# Editing a nanobody against a GntR-type protein

The target was an HTH gntR-type domain-containing protein from Burkholderiales, with this sequence: MSGLDTQAFIPGQRLVEADLSAHFGVGRNSVREALQRLAAEGVVILLRHRGAVIRSLGLQDTLDVLDVAERMTGLLARSAARAGRSRDRNAQLRQAVKDLVAADRSQDASGFSRARRNFYRALLQLSGSQELRRLFPAIHMPIVHAQHRLPTLQKLRLDDYRHIARAVVSGDEEAADAAGSDHVRNVRAAILENAPPP

The starting nanobody (VHH), which served as the first lead, was: QVQLQESGGGLVQAGGSLRLSCAASGTDFDDLLTGWYRQAPGKQREWVAGINQFDYIVYADFVKGRFTISRDNAKNTVFLQMNSLKPEDTAVYYCNRLLFRGGALYIPWGKGTQVTVSS

Predicted structure:
């Protein structure tokens, strides 16, 4: 409980199965299973030897993730739009947008992050796709945003989320796809604008 | 700092139901995965069910539709609804969470809650 409750595993850190097994007091098979689940979430990269490395994304890796994210976010929004007109089913999406607006007004970064997660959960629920629910974590959108915490990025994301929500609620699949893809392109542009020069 | 609190265990007759809760304090984390595990006396801890940050859910085969995992994001709580309980479900039930913040991964475990199913 003492020091173990505060231990962090940092980017680039190698996770050795034997060390983790000793650290948590659980068998190596359980550690391997946990590492496989973490890899599926895009948090670690599995090693050929029993272990993993905490994923560390540089600028180019971040841009590569955003290329994939652009397509997946567009697809997610398009898929959500198919059920988006249903007032009962879109209620969570409407609430998440309200929470995003409130958090932005009060400069509540924690609340904004929570509302953002709820926004994507609502889109995924509307989409009805278990495969999107399974694959979406792998594109690391929360990690990308956390690494590049920019004050102007929050306002940009809020405007984009409103645009996506309007397209989804109207049931316009093509507009939703474009709004989702545009959001990721806007994030990419903001990251590039604030990247250190080569 | 993150603390996990499991609750909802107890004694129940076979065929009965219990609802376990796993609440987390310290709410500024990306909650990547939540898992329910159980450990009967003299046995290894075994995985029961899991839910990712976007509500993708996987159950162990022995669950066979008897358990349901769900989330209340307002309370930062994950639930395990256990129906049609059998004596072989008797175990200490643990939750863990895989939390991500500022590039770092945290893996807290709860202290466990006892579930006892009598015949």
């Amino acid at each position: 409980m003492s020091g173990l409750d505060t231990q962090a595993f940092i980017p680039g850190q190698r996770l050795v199965e034997a060390d983790l097994s000793a650290h948590f007091g659980v068998g190596r098979n359980s550690v391997r299973e946990a590492l496989q689940r973490l890899a599926a979430e895009g948090v670690v990269i599995l090693l050929r030897h029993r272990g993993a490395v905490i994923r560390s994304l540089g600028l180019q890796d971040t841009l590569d993730v955003l290329d994939v994210a652009e397509r997946m976010t567009g697809l997610l929004a398009r898929s959500a739009a198919r059920a988006g007109r249903s007032r009962d089913r879109n209620a969570q999406l409407r609430q998440a947008v309200k929470d995003l607006v409130a958090a932005d007004r009060s400069q509540d970064a924690s609340g904004f992050s929570r509302a953002r997660r709820n926004f994507y959960r609502a889109l995924l629920q509307l989409s009805g796709s278990q495969e999107l629910r399974r694959l979406f974590p792998a594109i690391h959108m929360p990690i990308v945003h956390a690494q590049h915490r920019l004050p102007t990025l929050q306002k940009l994301r809020l405007d984009d989320y409103r645009h996506i929500a309007r397209a989804v609620v109207s049931g316009d699949e093509e507009a939703a796809d474009a709004a989702g893809s545009d959001h990721v392109r806007n994030v990419r542009a903001a990251i590039l604008e604030n990247a250190p020069p080569p | 700092q993150v603390q996990l609190q499991e609750s909802g265990g107890g004694l129940v007759q076979a065929g009965g139901s219990l609802r376990l809760s796993c609440a987390a304090s310290g709410t500024d984390f990306d909650d990547l995965l939540t898992g329910w595990y159980r450990q009967a006396p003299g046995k290894q801890r075994e995985w029961v069910a899991g839910i990712n940050q976007f509500d993708y859910i996987v159950y162990a085969d022995f669950v066979k539709g008897r358990f349901t995992i769900s989330r209340d994001n307002a309370k930062n709580t994950v639930f395990l609804q256990m129906n049609s309980l059998k004596p072989e479900d008797t175990a200490v039930y643990y939750c863990n969470r895989l939390l991500f913040r500022g590039g770092a991964l945290y893996i807290p475990w709860g202290k466990g809650t006892q579930v006892t199913v009598s015949s």

The site was largely helical. The binder's CDR1 met target Arg37, Glu41, Ser110 and Arg117, while CDR2 lay against Arg121, Arg133 and neighbouring hydrophobic residues. CDR3 reached the target's N-terminal loop around Phe9 and the nonpolar side chains of Leu38, Val43 and Ile54. Both chains are numbered sequentially, without an antibody numbering scheme.

Nothing was tested at the bench, so all structures and binding effects are model predictions.

## Y56H and L105P

The mutant carrying Y56H in CDR2 and L105P in CDR3 ranked far below the starting design. No reliable complex emerged. Tyr56 had rested against target Arg133 and Arg134, while Leu105 had contacted target Leu38, Val43 and Ile54 and hydrogen-bonded, backbone to backbone, with Phe9. Proline lacks an amide hydrogen and restricts the backbone, which may have disrupted that pairing.

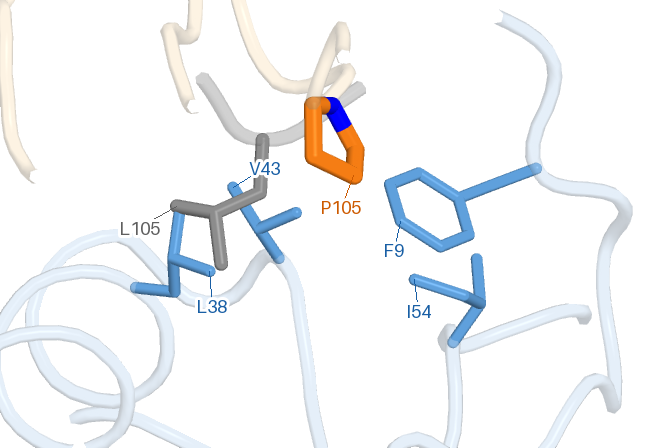
L105P near target Phe9, Leu38, Val43 and Ile54, with the old side chain gray, the new one orange and target residues blue. These views use one predicted model apiece and draw its polar contacts as dashes; only those that persist from model to model count as bonds in the text.

## D28S and F100R

D28S in CDR1 with F100R in CDR3 left the ranking essentially unchanged, and the current lead stayed. Ser28 lost the aspartate's hydrogen bond to target Ser110, and Arg100 only grazed Ile143, against which the phenylalanine had packed. Either those contacts mattered little or new ones compensated, such as binder Leu33 with target Leu38.

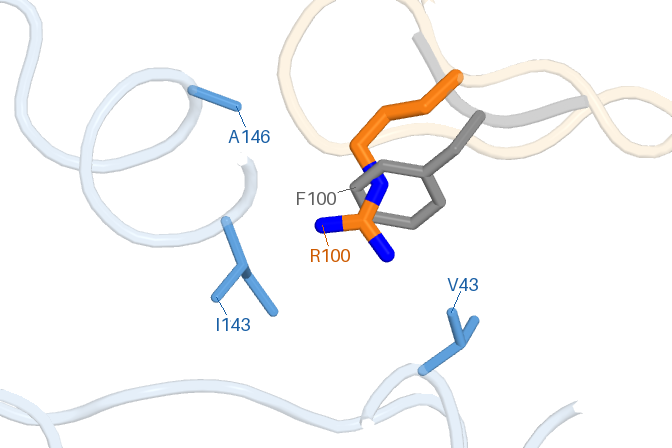
F100R beside target Val43, Ile143 and Ala146.

## D30E and L105E

Combining D30E with L105E brought a large predicted loss. The model could not place this mutant with confidence. Glu30 retained the charge that had paired with target Arg117, though on a longer side chain. Glu105 introduced charge where leucine had met nonpolar residues, a plausible but unisolated cause.

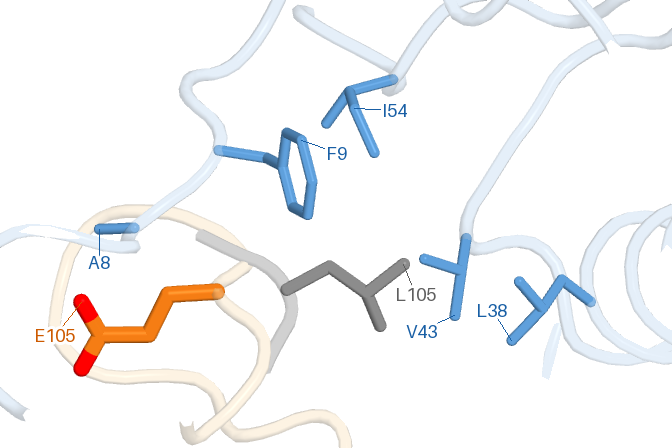
L105E with target Phe9, Leu38, Val43 and Ile54.

## A104L and L105N

The CDR3 mutant A104L/L105N underperformed in silico. Leu104, replacing an alanine that scarcely reached the target, took over the backbone bond to Phe9 and the contact with Ile54. Asn105 lay against target Thr6 and Ala8 instead. The loop seemed to have slipped by one residue, recovering only part of the original hydrophobic packing.

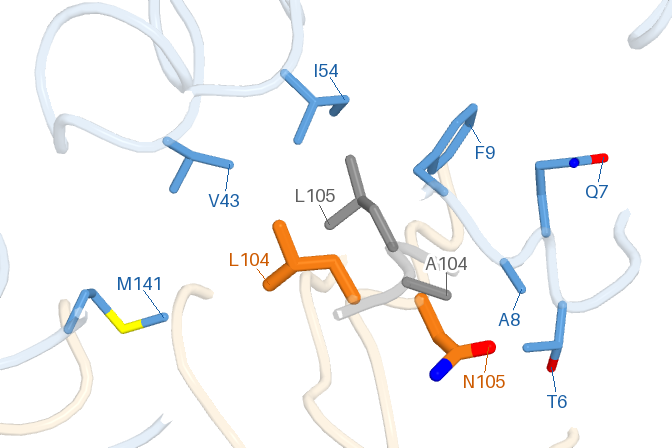
L105N and A104L among target Thr6, Ala8, Phe9 and Ile54.

## F29S and L33W

With F29S and L33W in CDR1, the mutant ranked level with the current lead and did not replace it. Ser29 kept the hydrogen bond to target Arg117, which used the binder's backbone and needed no aromatic ring. Trp33 preserved leucine's packing on target Arg37 and Glu41 and added a hydrogen bond to Glu41, but binder Leu105 lost touch with target Val43.

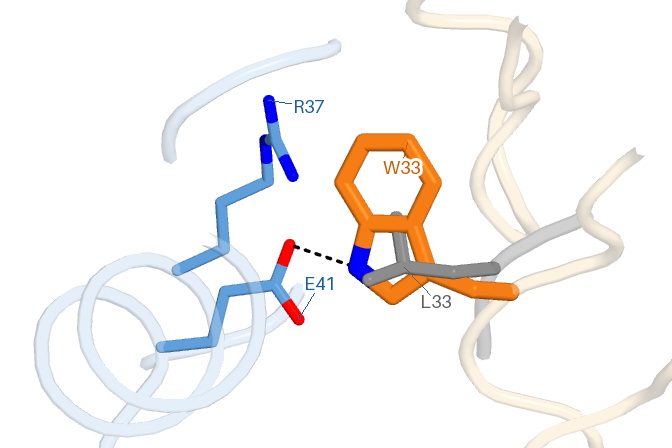
L33W next to target Arg37 and Glu41.

## D30K, L32V and I107T

D30K, L32V and I107T together were expected to give a much weaker binder. No dependable pose was found. Lys30 reversed the charge facing target Arg117, and Thr107 put a smaller, polar group where isoleucine had met target Phe9 and Phe24. Either could have hurt, whereas Leu32 had made little contact to lose.

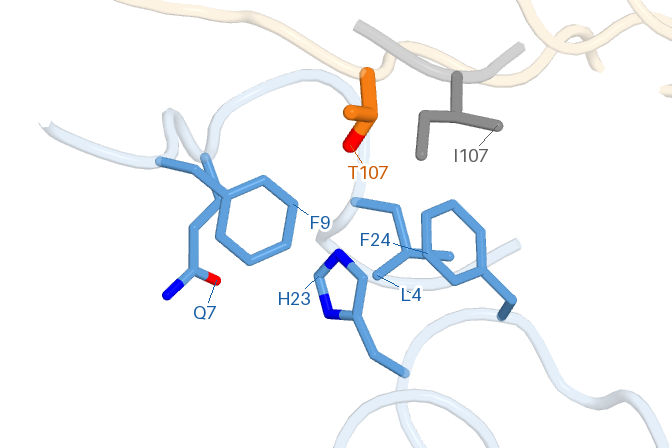
I107T near target Phe9, His23 and Phe24.

## L32M, Q53E and F100M

The triple mutant L32M/Q53E/F100M ranked lower than the current lead. Met32 found target His140, and Met100 maintained the contact with Ile143. In CDR2, Glu53 kept glutamine's backbone bond to target Arg121 but brought a negative charge close to Glu41. Repulsion there may have outweighed the added packing.

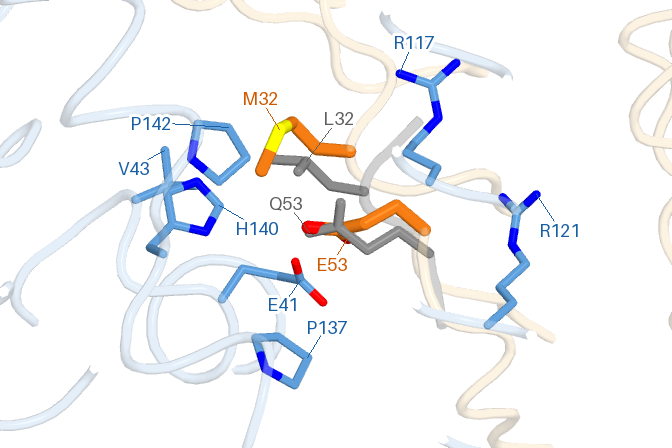
Q53E and L32M with target Glu41, Arg121 and His140.

## D28R and D55N

The modelled interaction became weaker with D28R and D55N. Arg28 lost the hydrogen bond to target Ser110, and neutral Asn55 gave up the salt bridge to Arg133. The backbone bond between binder Phe54 and target Arg133 also disappeared. Since the Ser110 bond had been lost before without penalty, the disturbance around Arg133 seemed the likelier cause.

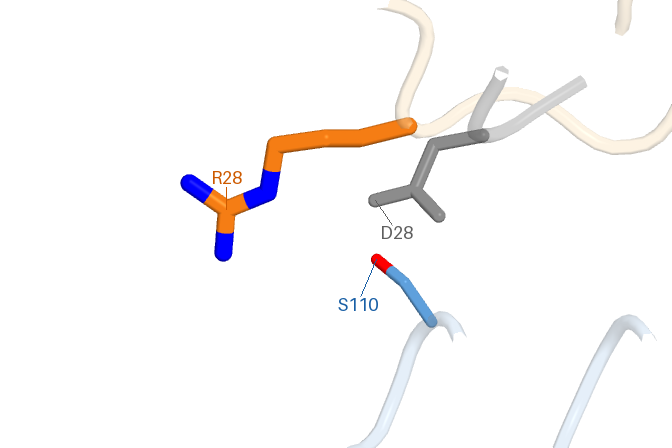
D28R beside target Ser110.

## F29Q, L32I and L105E

F29Q, L32I and L105E produced a predicted loss. The binder shifted on the target, although Gln29 retained the backbone bond to Arg117 and Ile32 gained contact with target Met141. Glu105 made none of leucine's contacts and no stable new ones, consistent with a carboxylate being unsuited to that nonpolar patch.

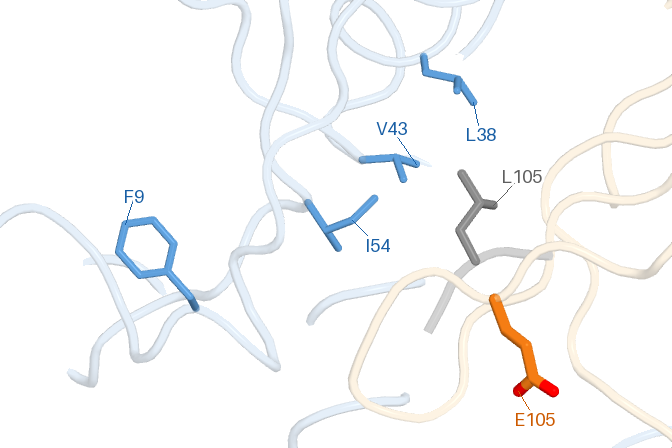
L105E and target Phe9, Leu38, Val43 and Ile54.

## F29G, A104L and L105V

The mutant F29G/A104L/L105V performed about as well in silico as the current lead, which was retained. Val105 no longer reached target Leu38 but kept Val43, Ile54 and the backbone bond to Phe9, suggesting that a smaller hydrophobic residue could serve. Leu104 added packing on target Ala8 and Ile10. This perhaps offset Gly29's lost bond to target Arg117 and the broken salt bridge between binder Asp55 and target Arg133.

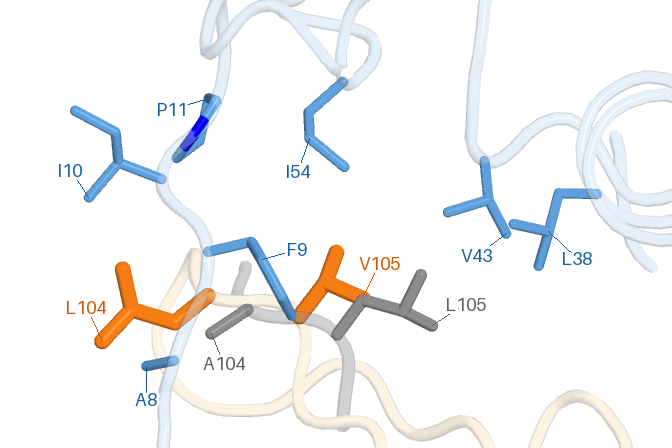
L105V and A104L with target Ala8, Phe9, Ile10, Val43 and Ile54.

## L33R, D55H and Y56W

Introducing L33R, D55H and Y56W sent the ranking sharply down. Without a credible pose, only the old contacts offered clues. Arg33 placed a positive charge at a position facing target Arg37, His55 removed the acidic partner of target Arg133, and Trp56 enlarged the ring beside Arg133 and Arg134. Their effects could not be separated.

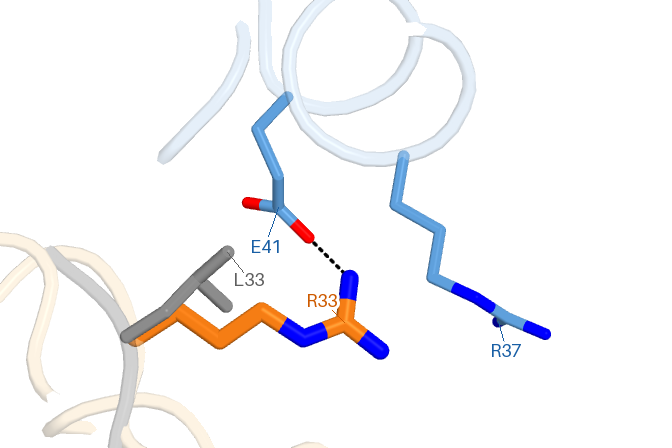
L33R near target Arg37 and Glu41.

## D31E, I57P and F100L

The mutant combining D31E, I57P and F100L outperformed the current lead in silico and replaced it. Leu100 packed on target Met141, whereas phenylalanine had used Ile143. Glu31 just reached target Arg117, which aspartate had not, and position 57 in CDR2 had no lasting contact before or after. Binder Leu33 and Trp47 picked up target Leu38 and Ser30, respectively. These modest changes did not clearly explain the gain.

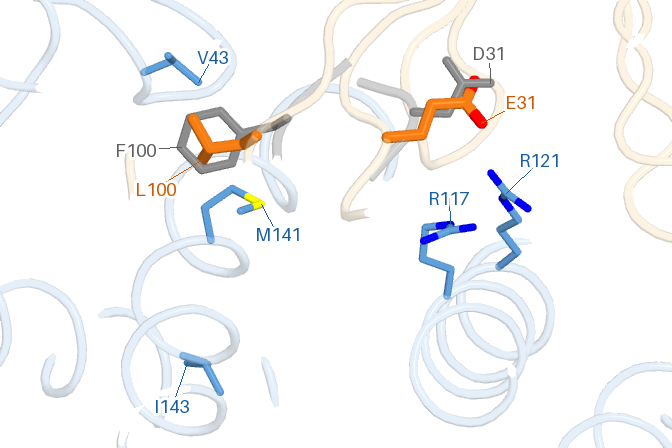
F100L and D31E with target Arg117, Met141 and Ile143.

## G50Q and A104Y

G50Q in CDR2 and A104Y in CDR3 gave a mutant expected to be a weaker binder. Both added contact where the smaller residues had made little: Gln50 with target Arg37, and Tyr104 with Ala8, Ile10 and Pro11. However, binder Leu33, Gln44 and Trp47 lost their packing on target Arg37, Val26 and Ser30, respectively. The extra bulk may have displaced existing interactions.

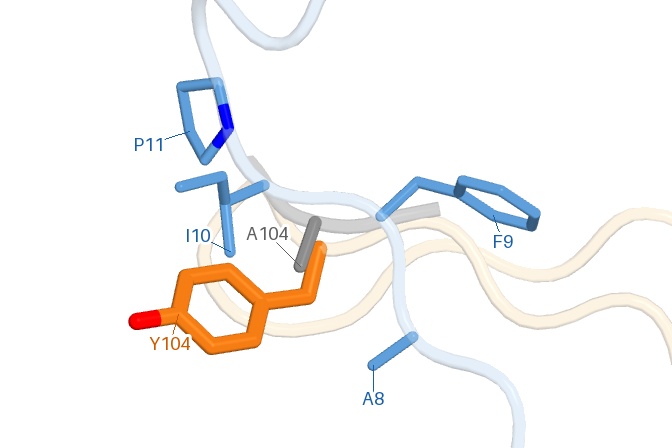
A104Y against target Ala8, Phe9, Ile10 and Pro11.

## L33D and L99Y

L33D with L99Y yielded a predicted gain, and this mutant became the current lead. Asp33 gave up leucine's contact with target Leu38 but formed a salt bridge with Arg37 and a backbone hydrogen bond to Glu41. Binder Glu31 also paired with target Arg121. Position 99 in CDR3 made no persistent contact with either side chain, so the new charge pairs were a plausible explanation, despite Asp33 lying near acidic Glu41.

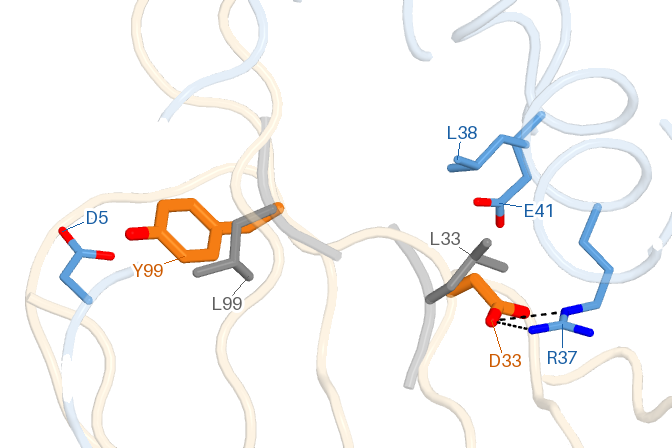
L33D and L99Y with target Arg37, Leu38 and Glu41.

## Y56F, Y99P and L100G

The mutant Y56F/Y99P/L100G underperformed badly in silico. Phe56 kept target Arg133 and Arg134 but lost Gln130. Pro99 now packed on target Phe9, Phe24 and Leu38, while Gly100, like the leucine in the current lead, made only glancing contacts. The binder moved, and its Asp30 switched from target Arg116 to Arg121. Adjacent proline and glycine edits may have reshaped CDR3.

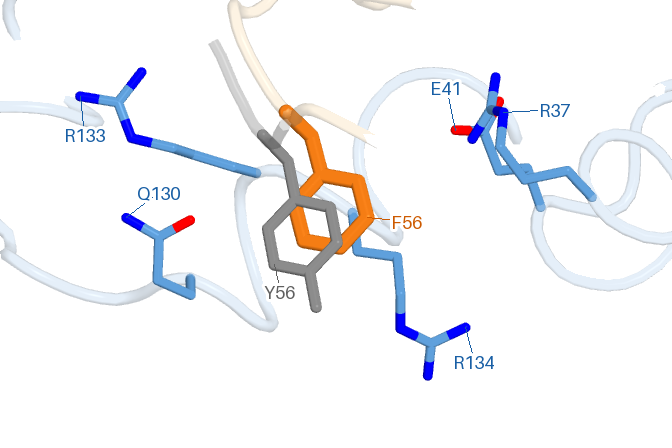
Y56F near target Gln130, Arg133 and Arg134.

## D30E, G103E and L105G

With D30E, G103E and L105G, the modelled interaction became far weaker. The complex could not be modelled reliably. In the current lead, Asp30 paired with target Arg116 and packed against Met141 and Val144, where a longer side chain might not fit. Glu103 added charge at the edge of the CDR3 contact, and Gly105 removed the side chain that had covered target Val43 and Ile54.

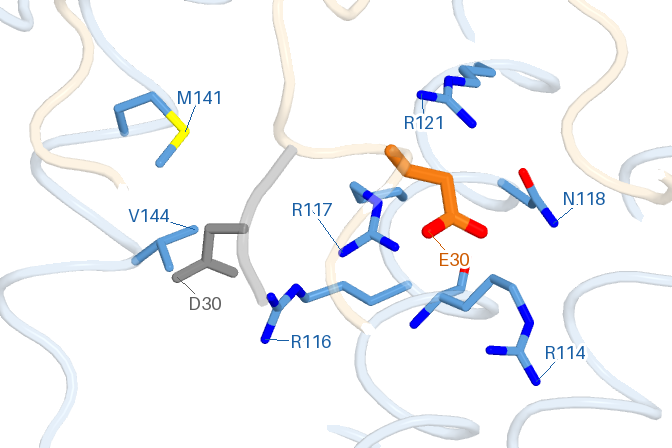
D30E, overlaid on the earlier design's pose, with target Arg116, Arg117, Met141 and Val144.

## D33L, L105S and P108V

D33L, L105S and P108V lowered the ranking. Restoring Leu33 recovered contact with target Leu38 but sacrificed the Arg37 salt bridge. Ser105 kept the backbone bond to target Phe9 without packing on Val43 or Ile54, and Val108, like proline, merely brushed Thr6. The result suggested that backbone pairing could not stand in for the lost side-chain interactions.

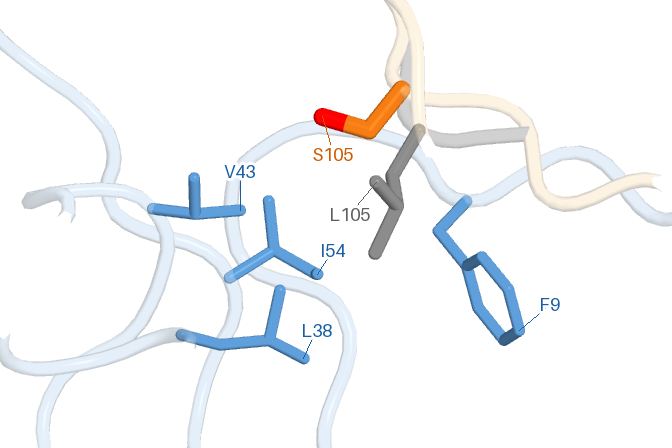
L105S beside target Phe9, Leu38, Val43 and Ile54.

## N52R and Q53L

The CDR2 pair N52R and Q53L caused a predicted loss. Arg52 formed a salt bridge with target Glu41 and bonded to the backbone of Arg134, where asparagine had used Arg133. Leu53 kept packing on target Pro137 and Met141 but lost the backbone bonds to Glu41 and Arg121. Binder Asp55 gained a salt bridge with target Arg121 as Glu31 lost its own. The new charge pairs apparently did not repay the disturbed network.

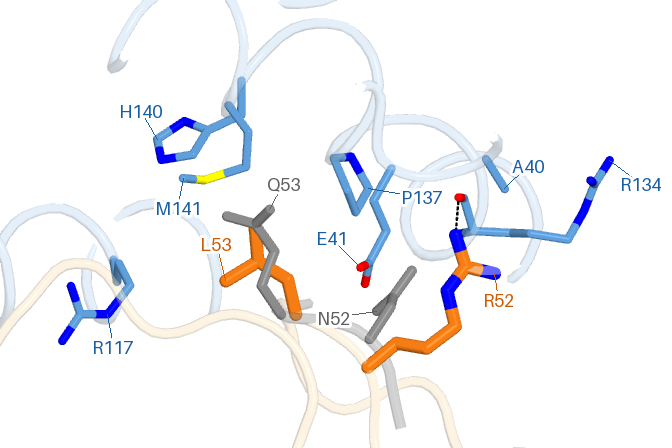
Q53L and N52R with target Glu41, Arg134, Pro137 and Met141.

## The resulting design

The best design carried D31E, L33D, I57P, L99Y and F100L. It ranked higher than the starting nanobody, with moderate confidence in its predicted interface.

Its sequence was: QVQLQESGGGLVQAGGSLRLSCAASGTDFDELDTGWYRQAPGKQREWVAGINQFDYPVYADFVKGRFTISRDNAKNTVFLQMNSLKPEDTAVYYCNRLYLRGGALYIPWGKGTQVTVSS

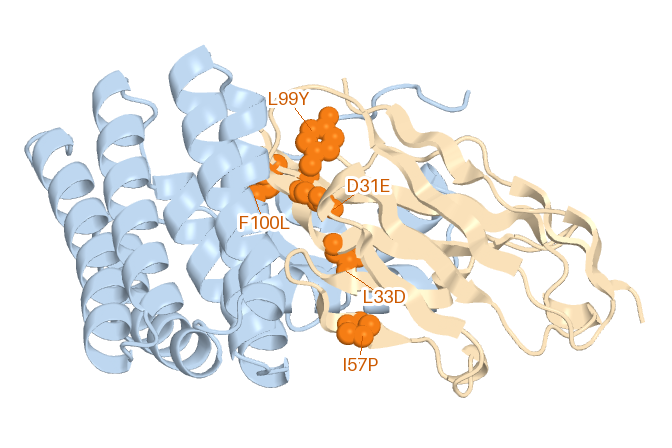
The final complex, with the target pale blue, the binder pale orange and side chains differing from the start as orange spheres.

## What the target wants from a binder

The predictions favored acidic side chains facing the target's arginines: binder Asp30 with Arg116, Glu31 with Arg121, Asp33 with Arg37 and Asp55 with Arg133. Acidity was not useful everywhere, since mutants with glutamate at 53 or 105 ranked lower. Every mutant that replaced Asp30, even with glutamate, fared much worse, although each carried other edits.

In CDR3, the predictions favored a hydrophobic residue at 105, leucine or possibly valine, covering target Val43 and Ile54 while its backbone paired with Phe9. Binder Ile107 and Trp109 added packing on target Phe24. In CDR2, the best design retained Asn52, Gln53 and Tyr56, along with Phe54, whose ring lay among target Tyr120, Leu124, Phe136 and Pro137, though that residue was never varied. Positions 28, 29 and 100 tolerated some substitutions.

The predictions argued against polar residues, glycine or proline at 105, positive charge at 30 or 33, and bulk added merely to make more contact. Because edits always came in groups, these preferences remain inferences about individual positions.